Engineer: The target is a tetratricopeptide repeat protein from Planctomycetota. Its site is a mostly helical surface mixing hydrophobic and charged side chains, and the binder is an antibody Fv.

Target: MSEQTPGKLYDAAMKLKAEGNLEGCVDALKNILTIDPNHVQTHMALGVHQQKLGRFEEAIFHAKKVSELEPTDAFSFTQLSVIYQRCGKIFEAEEAMARAREIQGTPQRH

Starting design: VH: QITLKESGPTLVKPTQTLTLTCTVSGFQLIERESNWIRQPPGKALEWLGVIFRRGFSFYNAAFMSRLTITKDNSKNQVVLTMNNMDPVDTATYYCARGGDKKKIPGPGYWGQGTLVTVSS VL: DIQMTQSPSSLSASVGDRVTITCKASQDRFIEVAWYQQKPGKAPKLLIYDDHLRPTGVPDRFSGSGYGTDFTFTISSLQPEDIATYFCQQDDLDFQTFGQGTKLEIK

Modelled complex:
Amino acid sequence: MSEQTPGKLYDAAMKLKAEGNLEGCVDALKNILTIDPNHVQTHMALGVHQQKLGRFEEAIFHAKKVSELEPTDAFSFTQLSVIYQRCGKIFEAEEAMARAREIQGTPQRH
Amino acid sequence: QITLKESGPTLVKPTQTLTLTCTVSGFQLIERESNWIRQPPGKALEWLGVIFRRGFSFYNAAFMSRLTITKDNSKNQVVLTMNNMDPVDTATYYCARGGDKKKIPGPGYWGQGTLVTVSS
Amino acid sequence: DIQMTQSPSSLSASVGDRVTITCKASQDRFIEVAWYQQKPGKAPKLLIYDDHLRPTGVPDRFSGSGYGTDFTFTISSLQPEDIATYFCQQDDLDFQTFGQGTKLEIK
């Protein structure tokens, strides 16, 4: 039971990444979502690692999920911006960055 | 060959506005984001901000009240403006380009740096 | 914002020694870390990105690892030309936070 906590499972997934096993890391991260579908840290990691694997639609899905779960956290939108940019979605990246800046209290008009 | 070169060196008096120009070659400013980073003597690097390919800027919160980054794509120039300079702002200022596409994020190509001295 | 704290702030080692520098992020978020070498009077040079990857031309004695908030940079066998200050950096395009640096000297 305690072996199945999202935090412990996340640490195990990150060890696979550190060993260079990115596919195994992604599989382990997906397993966490079967236990806690709203585990923010897992969505953040899947956004990054699916993008590195070239799975752009899945990466964007998870990055957007982070911003939906933490809509007042500027970092959720800066991470979304990075994922959009790495996936070739430049308009969406700039829009996400504008939202991050608005949360920090300095809106950019462009 | 990718190069970035900062204007200067510059001497500025306290309260004055600093303007630095970074001239780039070997790439187009619409291809990559451009950064400004500074380093006070003997101290850590401090990221100041970034201007993205389409001209949107994002700044370090500590500086955003007095910092502006703009660019002119046709002149290959990125411009830093910092108001109300203080002696603690004395540093070497670098412009830098983001790394090659997807695999090397962050500043991968740096200018040589330019010394900005703020003193009365 | 995320702050990056390096340790040690300085260190002295002999040629051939294994050198380890650590960097700790202030927030429990997924981040990836880059490591830079800076020699006096020069711009920083990227040695490690994405925690552990080396750009082409970087010697394999330089390595990085880590996850969560704890990141490590290692020189497996110190060479005389490795005298420099080393910086970690959060390698997010829109938030770039550098560690305060580690000055490495050779005995």

Analyst: Every structure and binding outcome here is a prediction, with no measurement behind it. Numbering is sequential along each chain; binder residues carry VH or VL, and the rest are the target's. Each step is compared with the parent, the best design so far.

Engineer: Tell me if VL glutamate 32 to leucine with VL aspartate 92 to tryptophan compromises binding.

Analyst: Yes, predicted binding is compromised. In the parent, VL Glu32 forms a salt bridge with Lys52 and VL Asp92 hydrogen-bonds to Gln79. Hydrophobic replacements probably suit these polar partners poorly, though the variant has no reliable pose.

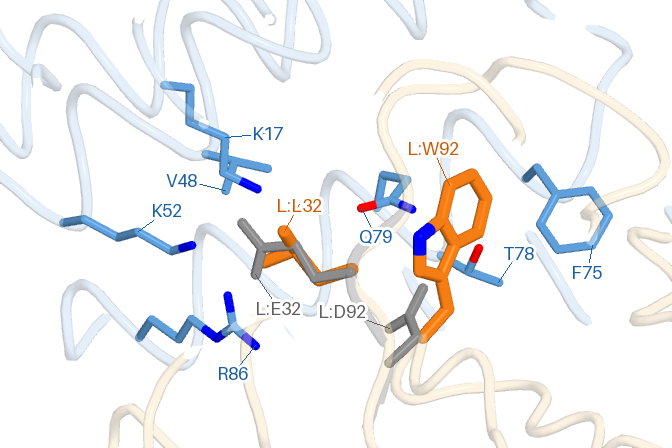
VL Leu32 and VL Trp92 are overlaid on the parent's pose near Lys52 and Gln79, with old side chains gray, new ones orange and target residues blue. Throughout, dashed lines are the polar contacts of just the one model drawn; some don't hold up in repeat predictions, and the text doesn't count them.

Engineer: Does VH phenylalanine 58 to valine with VL leucine 93 to valine hurt binding?

Analyst: Yes, it is predicted to hurt. VH Phe58 lies against Met97, Arg101 and Gln104, and VL Leu93 against Val82 and Gln85. The valines may fall short of these surfaces, but their placement is uncertain.

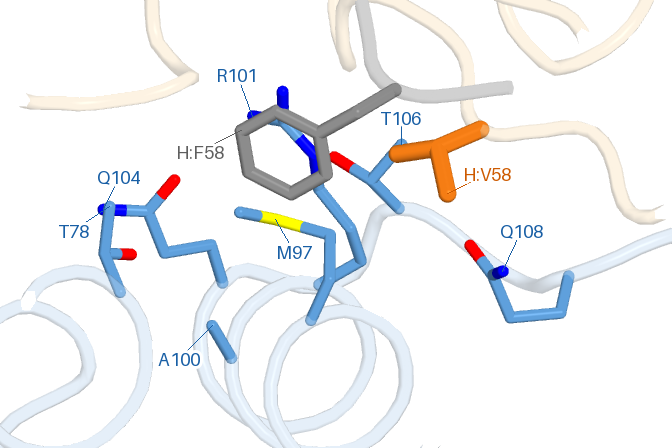
VH phenylalanine 58 to valine is shown near Met97, Arg101 and Gln104.

Engineer: True or false: with VH glutamate 33 to glutamine and VL glutamate 32 to tyrosine, binding about equals the parent's.

Analyst: True, as modelled, so the parent stays. VH Gln33 turns a marginal contact with Gln85 into a hydrogen bond. VL Tyr32 trades the salt bridge for packing against Val48, Lys52, Val82 and Arg86, plus a hydrogen bond to Gln51. Losses elsewhere, including VH Arg54's backbone bond to Glu94, may offset these gains.

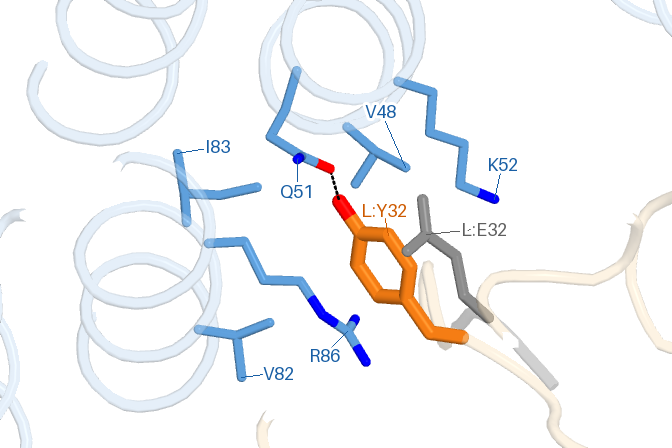
VL glutamate 32 to tyrosine appears near Gln51 and Lys52, with the parent overlaid on the new pose.

Engineer: Should I worry that VH tyrosine 59 to leucine with VL aspartate 91 to leucine might wreck binding?

Analyst: No, predicted binding holds level, and the parent stays. VH Leu59 exchanges packing against Arg101 for Pro107 and makes a backbone hydrogen bond to Gln104. VL Leu91 loses only a faint contact with Arg86.

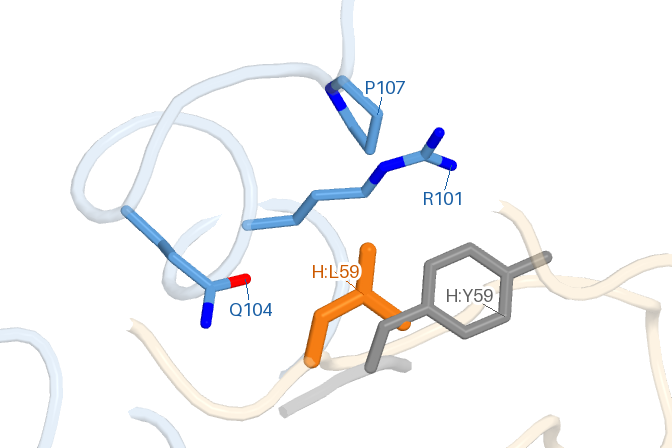
VH tyrosine 59 to leucine is shown with Arg101, Gln104 and Pro107.

Engineer: What's the verdict on VL aspartate 28 to methionine with VL glutamate 32 to tryptophan?

Analyst: Unfavourable, with weaker predicted binding. The original acids hydrogen-bond to Gln41 and pair with Lys52, respectively. Losing those links may matter, but no dependable pose shows what replaces them.

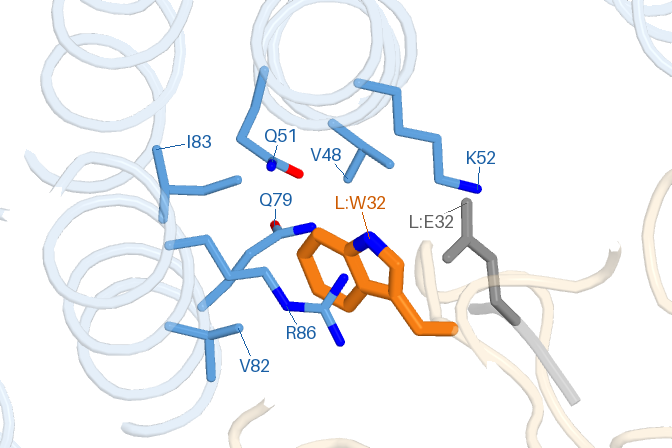
VL glutamate 32 to tryptophan is shown near Val48, Lys52 and Arg86.

Engineer: Tell me if VH phenylalanine 58 to aspartate with VL arginine 29 to isoleucine compromises binding.

Analyst: Yes, severely, in the prediction. VL Arg29 bridges to Glu70 and Asp73 while resting against Met44 and Phe75. Isoleucine cannot pair with those acids, and aspartate lacks the ring VH Phe58 lays on Met97. With the pose unresolved, either loss could be responsible.

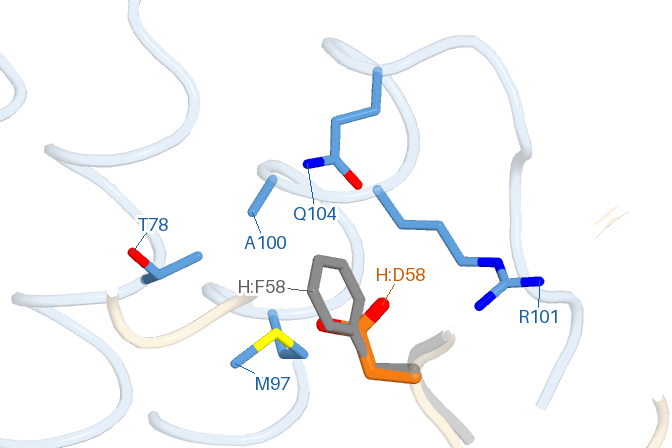
VH phenylalanine 58 to aspartate is overlaid on the parent's pose near Met97 and Arg101.

Engineer: Does VL phenylalanine 30 to proline with VL glutamate 32 to arginine hurt binding?

Analyst: Yes, computed binding is far worse. VL Phe30 covers Met14, Ala45, Val48 and His49. Proline removes that ring and restricts the backbone, while VL Arg32 may repel Lys52, the glutamate's partner. No trustworthy pose confirms either explanation.

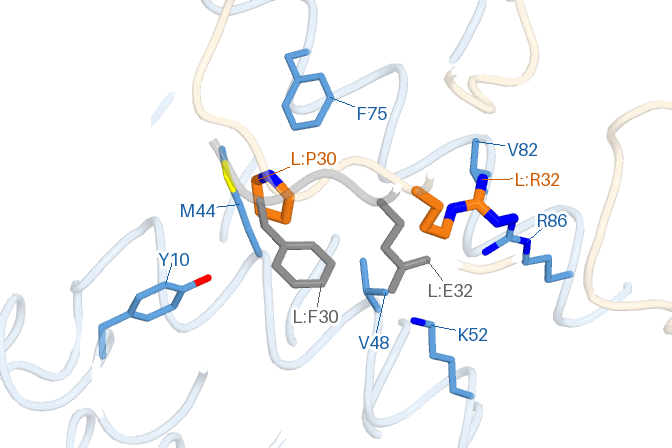
The edits to VL Pro30 and VL Arg32 are shown near Met44, Val48 and Lys52.

Engineer: True or false: VH arginine 53 to valine with VH phenylalanine 58 to isoleucine leaves binding about equal.

Analyst: True, as predicted, so neither is kept. VH Val53 gives up contact with Ile90, and VH Ile58 retains only Met97 of the ring's partners. That suggests hydrophobic cover of Met97 is an important part of the ring's job.

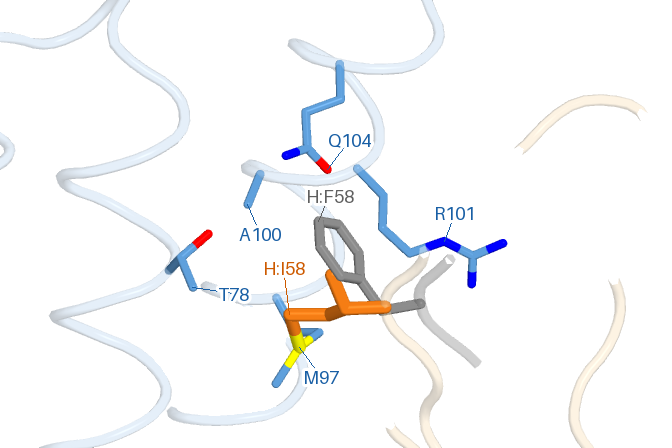
VH phenylalanine 58 to isoleucine is shown near Met97 and Arg101.

Engineer: I'm worried about VH lysine 102 to methionine with VL arginine 29 to histidine. Should I be?

Analyst: Yes, binding is predicted to worsen. VH Lys102 only grazes the target's Phe56 and Arg86. Histidine, shorter and mostly neutral, probably cannot maintain VL Arg29's bridges to Glu70 and Asp73, although the new contacts are uncertain.

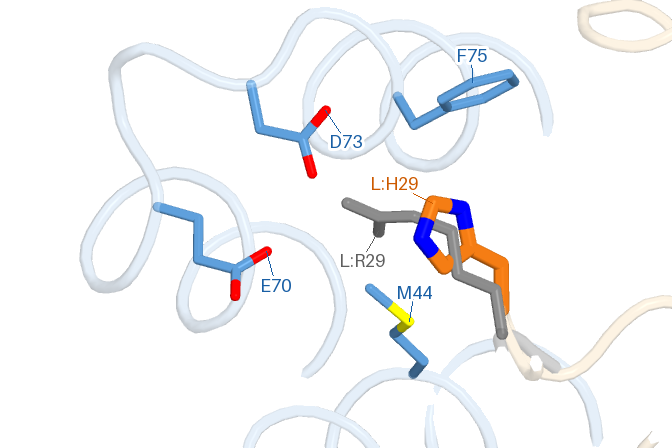
VL arginine 29 to histidine is overlaid on the parent's pose near Glu70 and Asp73.

Engineer: What's the verdict on VL arginine 29 to glycine with VL aspartate 91 to glutamate?

Analyst: Unfavourable; expected binding weakens. Glycine removes both the charge and the packing of VL Arg29, while VL Glu91 lengthens an acid that only brushes Arg86. The arginine's loss is a plausible cause, but it is not isolated and the pose is unsettled.

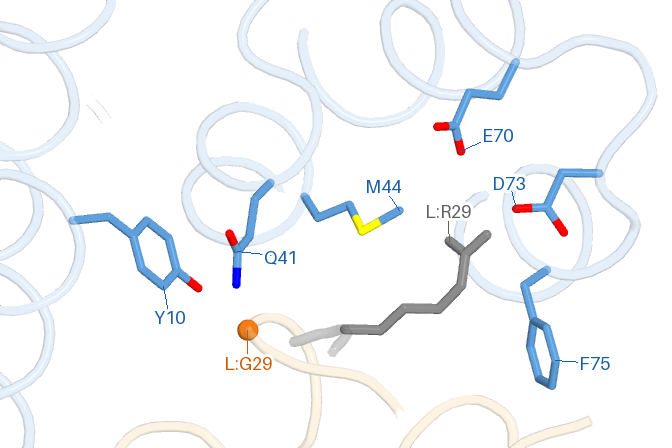
VL arginine 29 to glycine is overlaid on the parent's pose near Glu70, Asp73 and Phe75.

Engineer: Tell me if VH proline 105 to histidine with VL leucine 93 to glycine compromises binding.

Analyst: It doesn't; predicted binding strengthens, and this becomes the parent. VL Gly93 gives up packing against Val82 and Gln85 for a backbone hydrogen bond to Thr78. VH His105 loses proline's slight touch on Arg86. Elsewhere VL Phe95 reaches Met97, and VL Asp92 releases Gln79. Glycine may let the loop settle differently, though either edit could contribute.

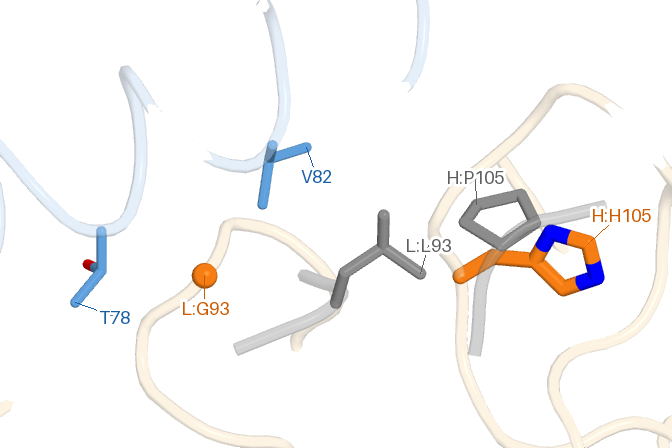
The edits to VL Gly93 and VH His105 appear with Thr78 and Val82, with the old binder overlaid on the new pose.

Engineer: Does VH phenylalanine 52 to leucine with VL aspartate 28 to isoleucine hurt binding?

Analyst: No, it is predicted to help, and both carry forward. VH Leu52 keeps the ring's partners, Gln85, Glu94 and Met97, while VL Ile28 loses the hydrogen bonds to Gln41. Those contacts don't explain the gain. It may arise nearby, where VH Gly55's backbone now bonds to Glu94 and VL Asp50 pairs with Lys17.

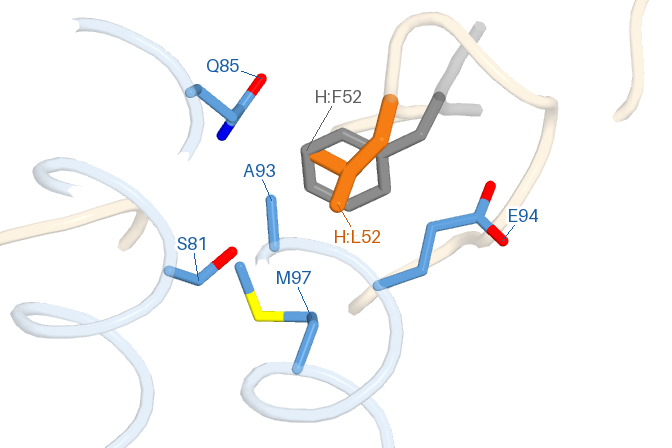
VH phenylalanine 52 to leucine is shown with Gln85, Glu94 and Met97.

Engineer: True or false: with VH arginine 54 to tyrosine and VH isoleucine 104 to leucine, binding roughly matches the parent's.

Analyst: False; modelled binding is far worse. VH Arg54 lies against Ile90 and Phe91 and forms a salt bridge with Glu94, whereas tyrosine keeps only Ile90. Neighbouring backbone bonds to Glu94 also disappear, suggesting that arginine helps position this loop. VH Leu104 loses just a glancing contact with Arg86.

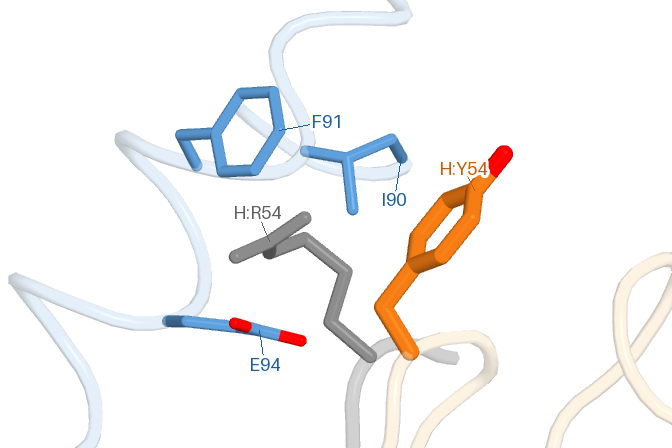
VH arginine 54 to tyrosine is shown with Ile90, Phe91 and Glu94.

Engineer: Should I worry about VH phenylalanine 56 to leucine with VH serine 57 to tryptophan?

Analyst: Yes, binding is expected to worsen. VH Leu56 still touches Glu94 and Ala98 but loses Met97, Arg101 and the backbone bond to Glu94. VH Trp57 replaces a backbone bond to Arg101 with packing. The pair may shift the loop out of hydrogen-bonding position.

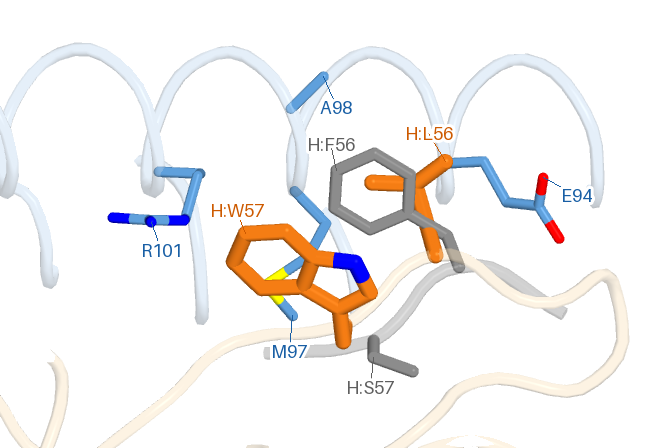
The edits to VH Leu56 and VH Trp57 are shown with Glu94, Met97, Ala98 and Arg101.

Engineer: What's the verdict on VL arginine 29 to glutamine with VL aspartate 50 to phenylalanine?

Analyst: Very unfavourable, with much weaker predicted binding. In this parent, VL Arg29 pairs with Asp73, and VL Asp50 with Lys17 and Lys52. Neutral replacements cannot form those salt bridges, a likely cost, though no clear pose emerges.

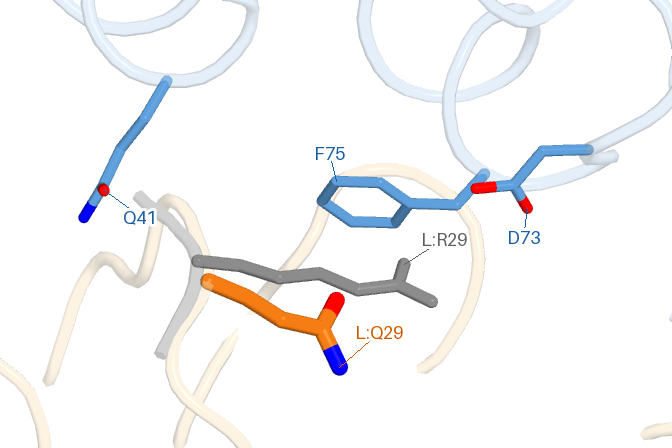
VL arginine 29 to glutamine is overlaid on the parent's pose near Asp73 and Phe75.

Engineer: Tell me if VH phenylalanine 56 to serine with VH phenylalanine 58 to aspartate compromises binding.

Analyst: Yes, computed binding falls sharply. VH Ser56 hydrogen-bonds to Glu94 and Gln108 but leaves Met97, Ala98 and Arg101. VH Asp58 gains a salt bridge to Arg101 and still touches Met97, but loses Thr78, Ala100 and Gln104. The polar links apparently cannot repay the lost packing and the cost of a charge beside Met97.

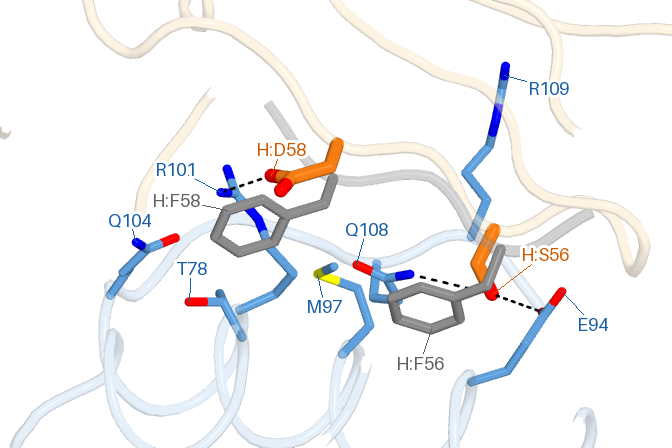
The edits to VH Ser56 and VH Asp58 are shown near Glu94, Met97, Arg101 and Gln108.

Engineer: Does VL arginine 29 to isoleucine with VL aspartate 50 to tyrosine hurt binding?

Analyst: Yes, it is predicted to hurt badly. Isoleucine offers Asp73 no charge, and tyrosine's hydroxyl is probably a poor substitute for a carboxylate near Lys17 and Lys52. The variant cannot be placed reliably, so this reasoning rests on the parent's contacts.

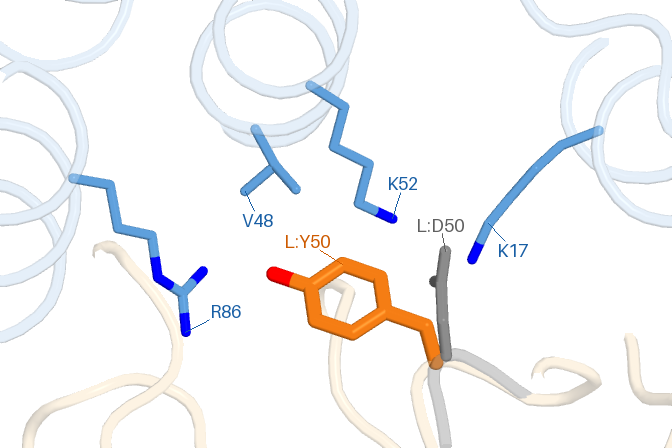
VL aspartate 50 to tyrosine is overlaid on the parent's pose near Lys17 and Lys52.

Engineer: True or false: VH phenylalanine 56 to glycine with VH lysine 103 to tyrosine leaves binding about equal.

Analyst: False; the variant is predicted to bind better, and both edits are kept. VH Gly56 sheds the ring's packing but preserves the backbone bond to Glu94. Where lysine has no lasting contact, VH Tyr103 rests against Lys52 and makes a backbone bond to Arg86. VH Ser57 adds a hydrogen bond to Arg101. These gains may outweigh the lost packing and the loss of VH Arg54's salt bridge, but neither edit earns the credit alone.

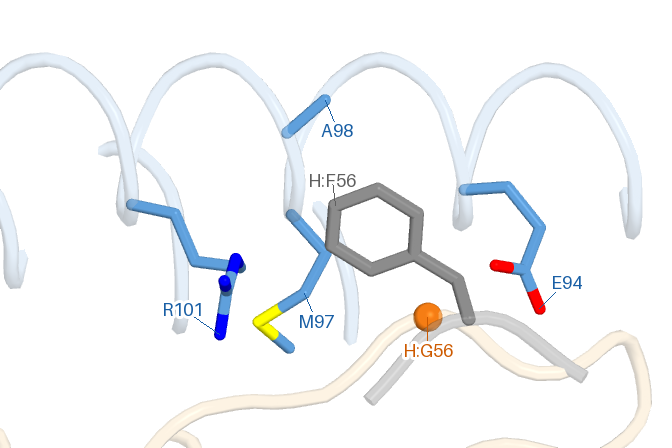
VH phenylalanine 56 to glycine is shown with Glu94, Met97, Ala98 and Arg101.

Engineer: Which design is best overall?

Analyst: That last variant, carrying VH Leu52, VH Gly56, VH Tyr103, VH His105, VL Ile28 and VL Gly93. It is predicted to bind far better than the start, with moderate confidence in its interface.

Final design: VH: QITLKESGPTLVKPTQTLTLTCTVSGFQLIERESNWIRQPPGKALEWLGVILRRGGSFYNAAFMSRLTITKDNSKNQVVLTMNNMDPVDTATYYCARGGDKKYIHGPGYWGQGTLVTVSS VL: DIQMTQSPSSLSASVGDRVTITCKASQIRFIEVAWYQQKPGKAPKLLIYDDHLRPTGVPDRFSGSGYGTDFTFTISSLQPEDIATYFCQQDDGDFQTFGQGTKLEIK

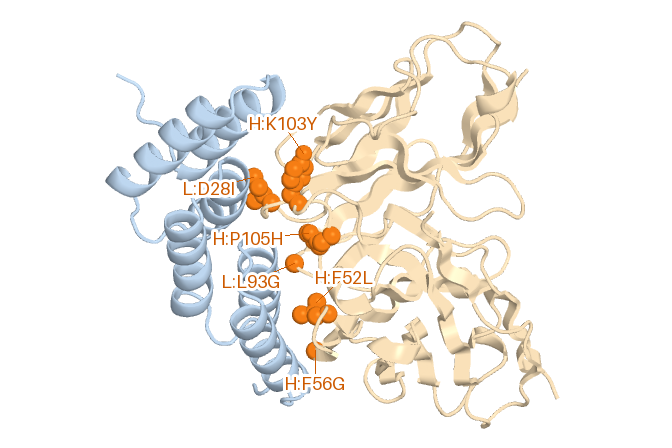
The final complex shows the target in pale blue and the binder in pale orange, with side chains that differ from the start as orange spheres.

Engineer: What does this target want from a binder?

Analyst: The predictions favor hydrophobic cover of Met97, here from VH Leu52 and VH Phe58. Around it, they favor backbone hydrogen bonds from VH Arg54 and VH Gly56 to Glu94, and from VH Ser57 to Arg101. VH Tyr103 adds packing against Lys52, and VH His105 now meets Val82.

On VL, they favor a ring at VL Phe30 over Ala45, Val48 and His49, and acids at VL Glu32, VL Asp50 and VL Asp51 facing the basic patch of Lys17, Lys52 and Arg86. They also favor keeping VL Arg29: every pair replacing it fares worse, although it is not among the final design's contacts.

There is room for glycine at VH 56 and VL 93, and isoleucine at VH 58 and tyrosine at VL 32 appear tolerated. The predictions disfavor aspartate or valine at VH 58, aromatics at VH 54, VH 57 or VL 50, proline at VL 30, and leucine, tryptophan or arginine at VL 32. Because all edits come in pairs, each single-position preference remains an inference.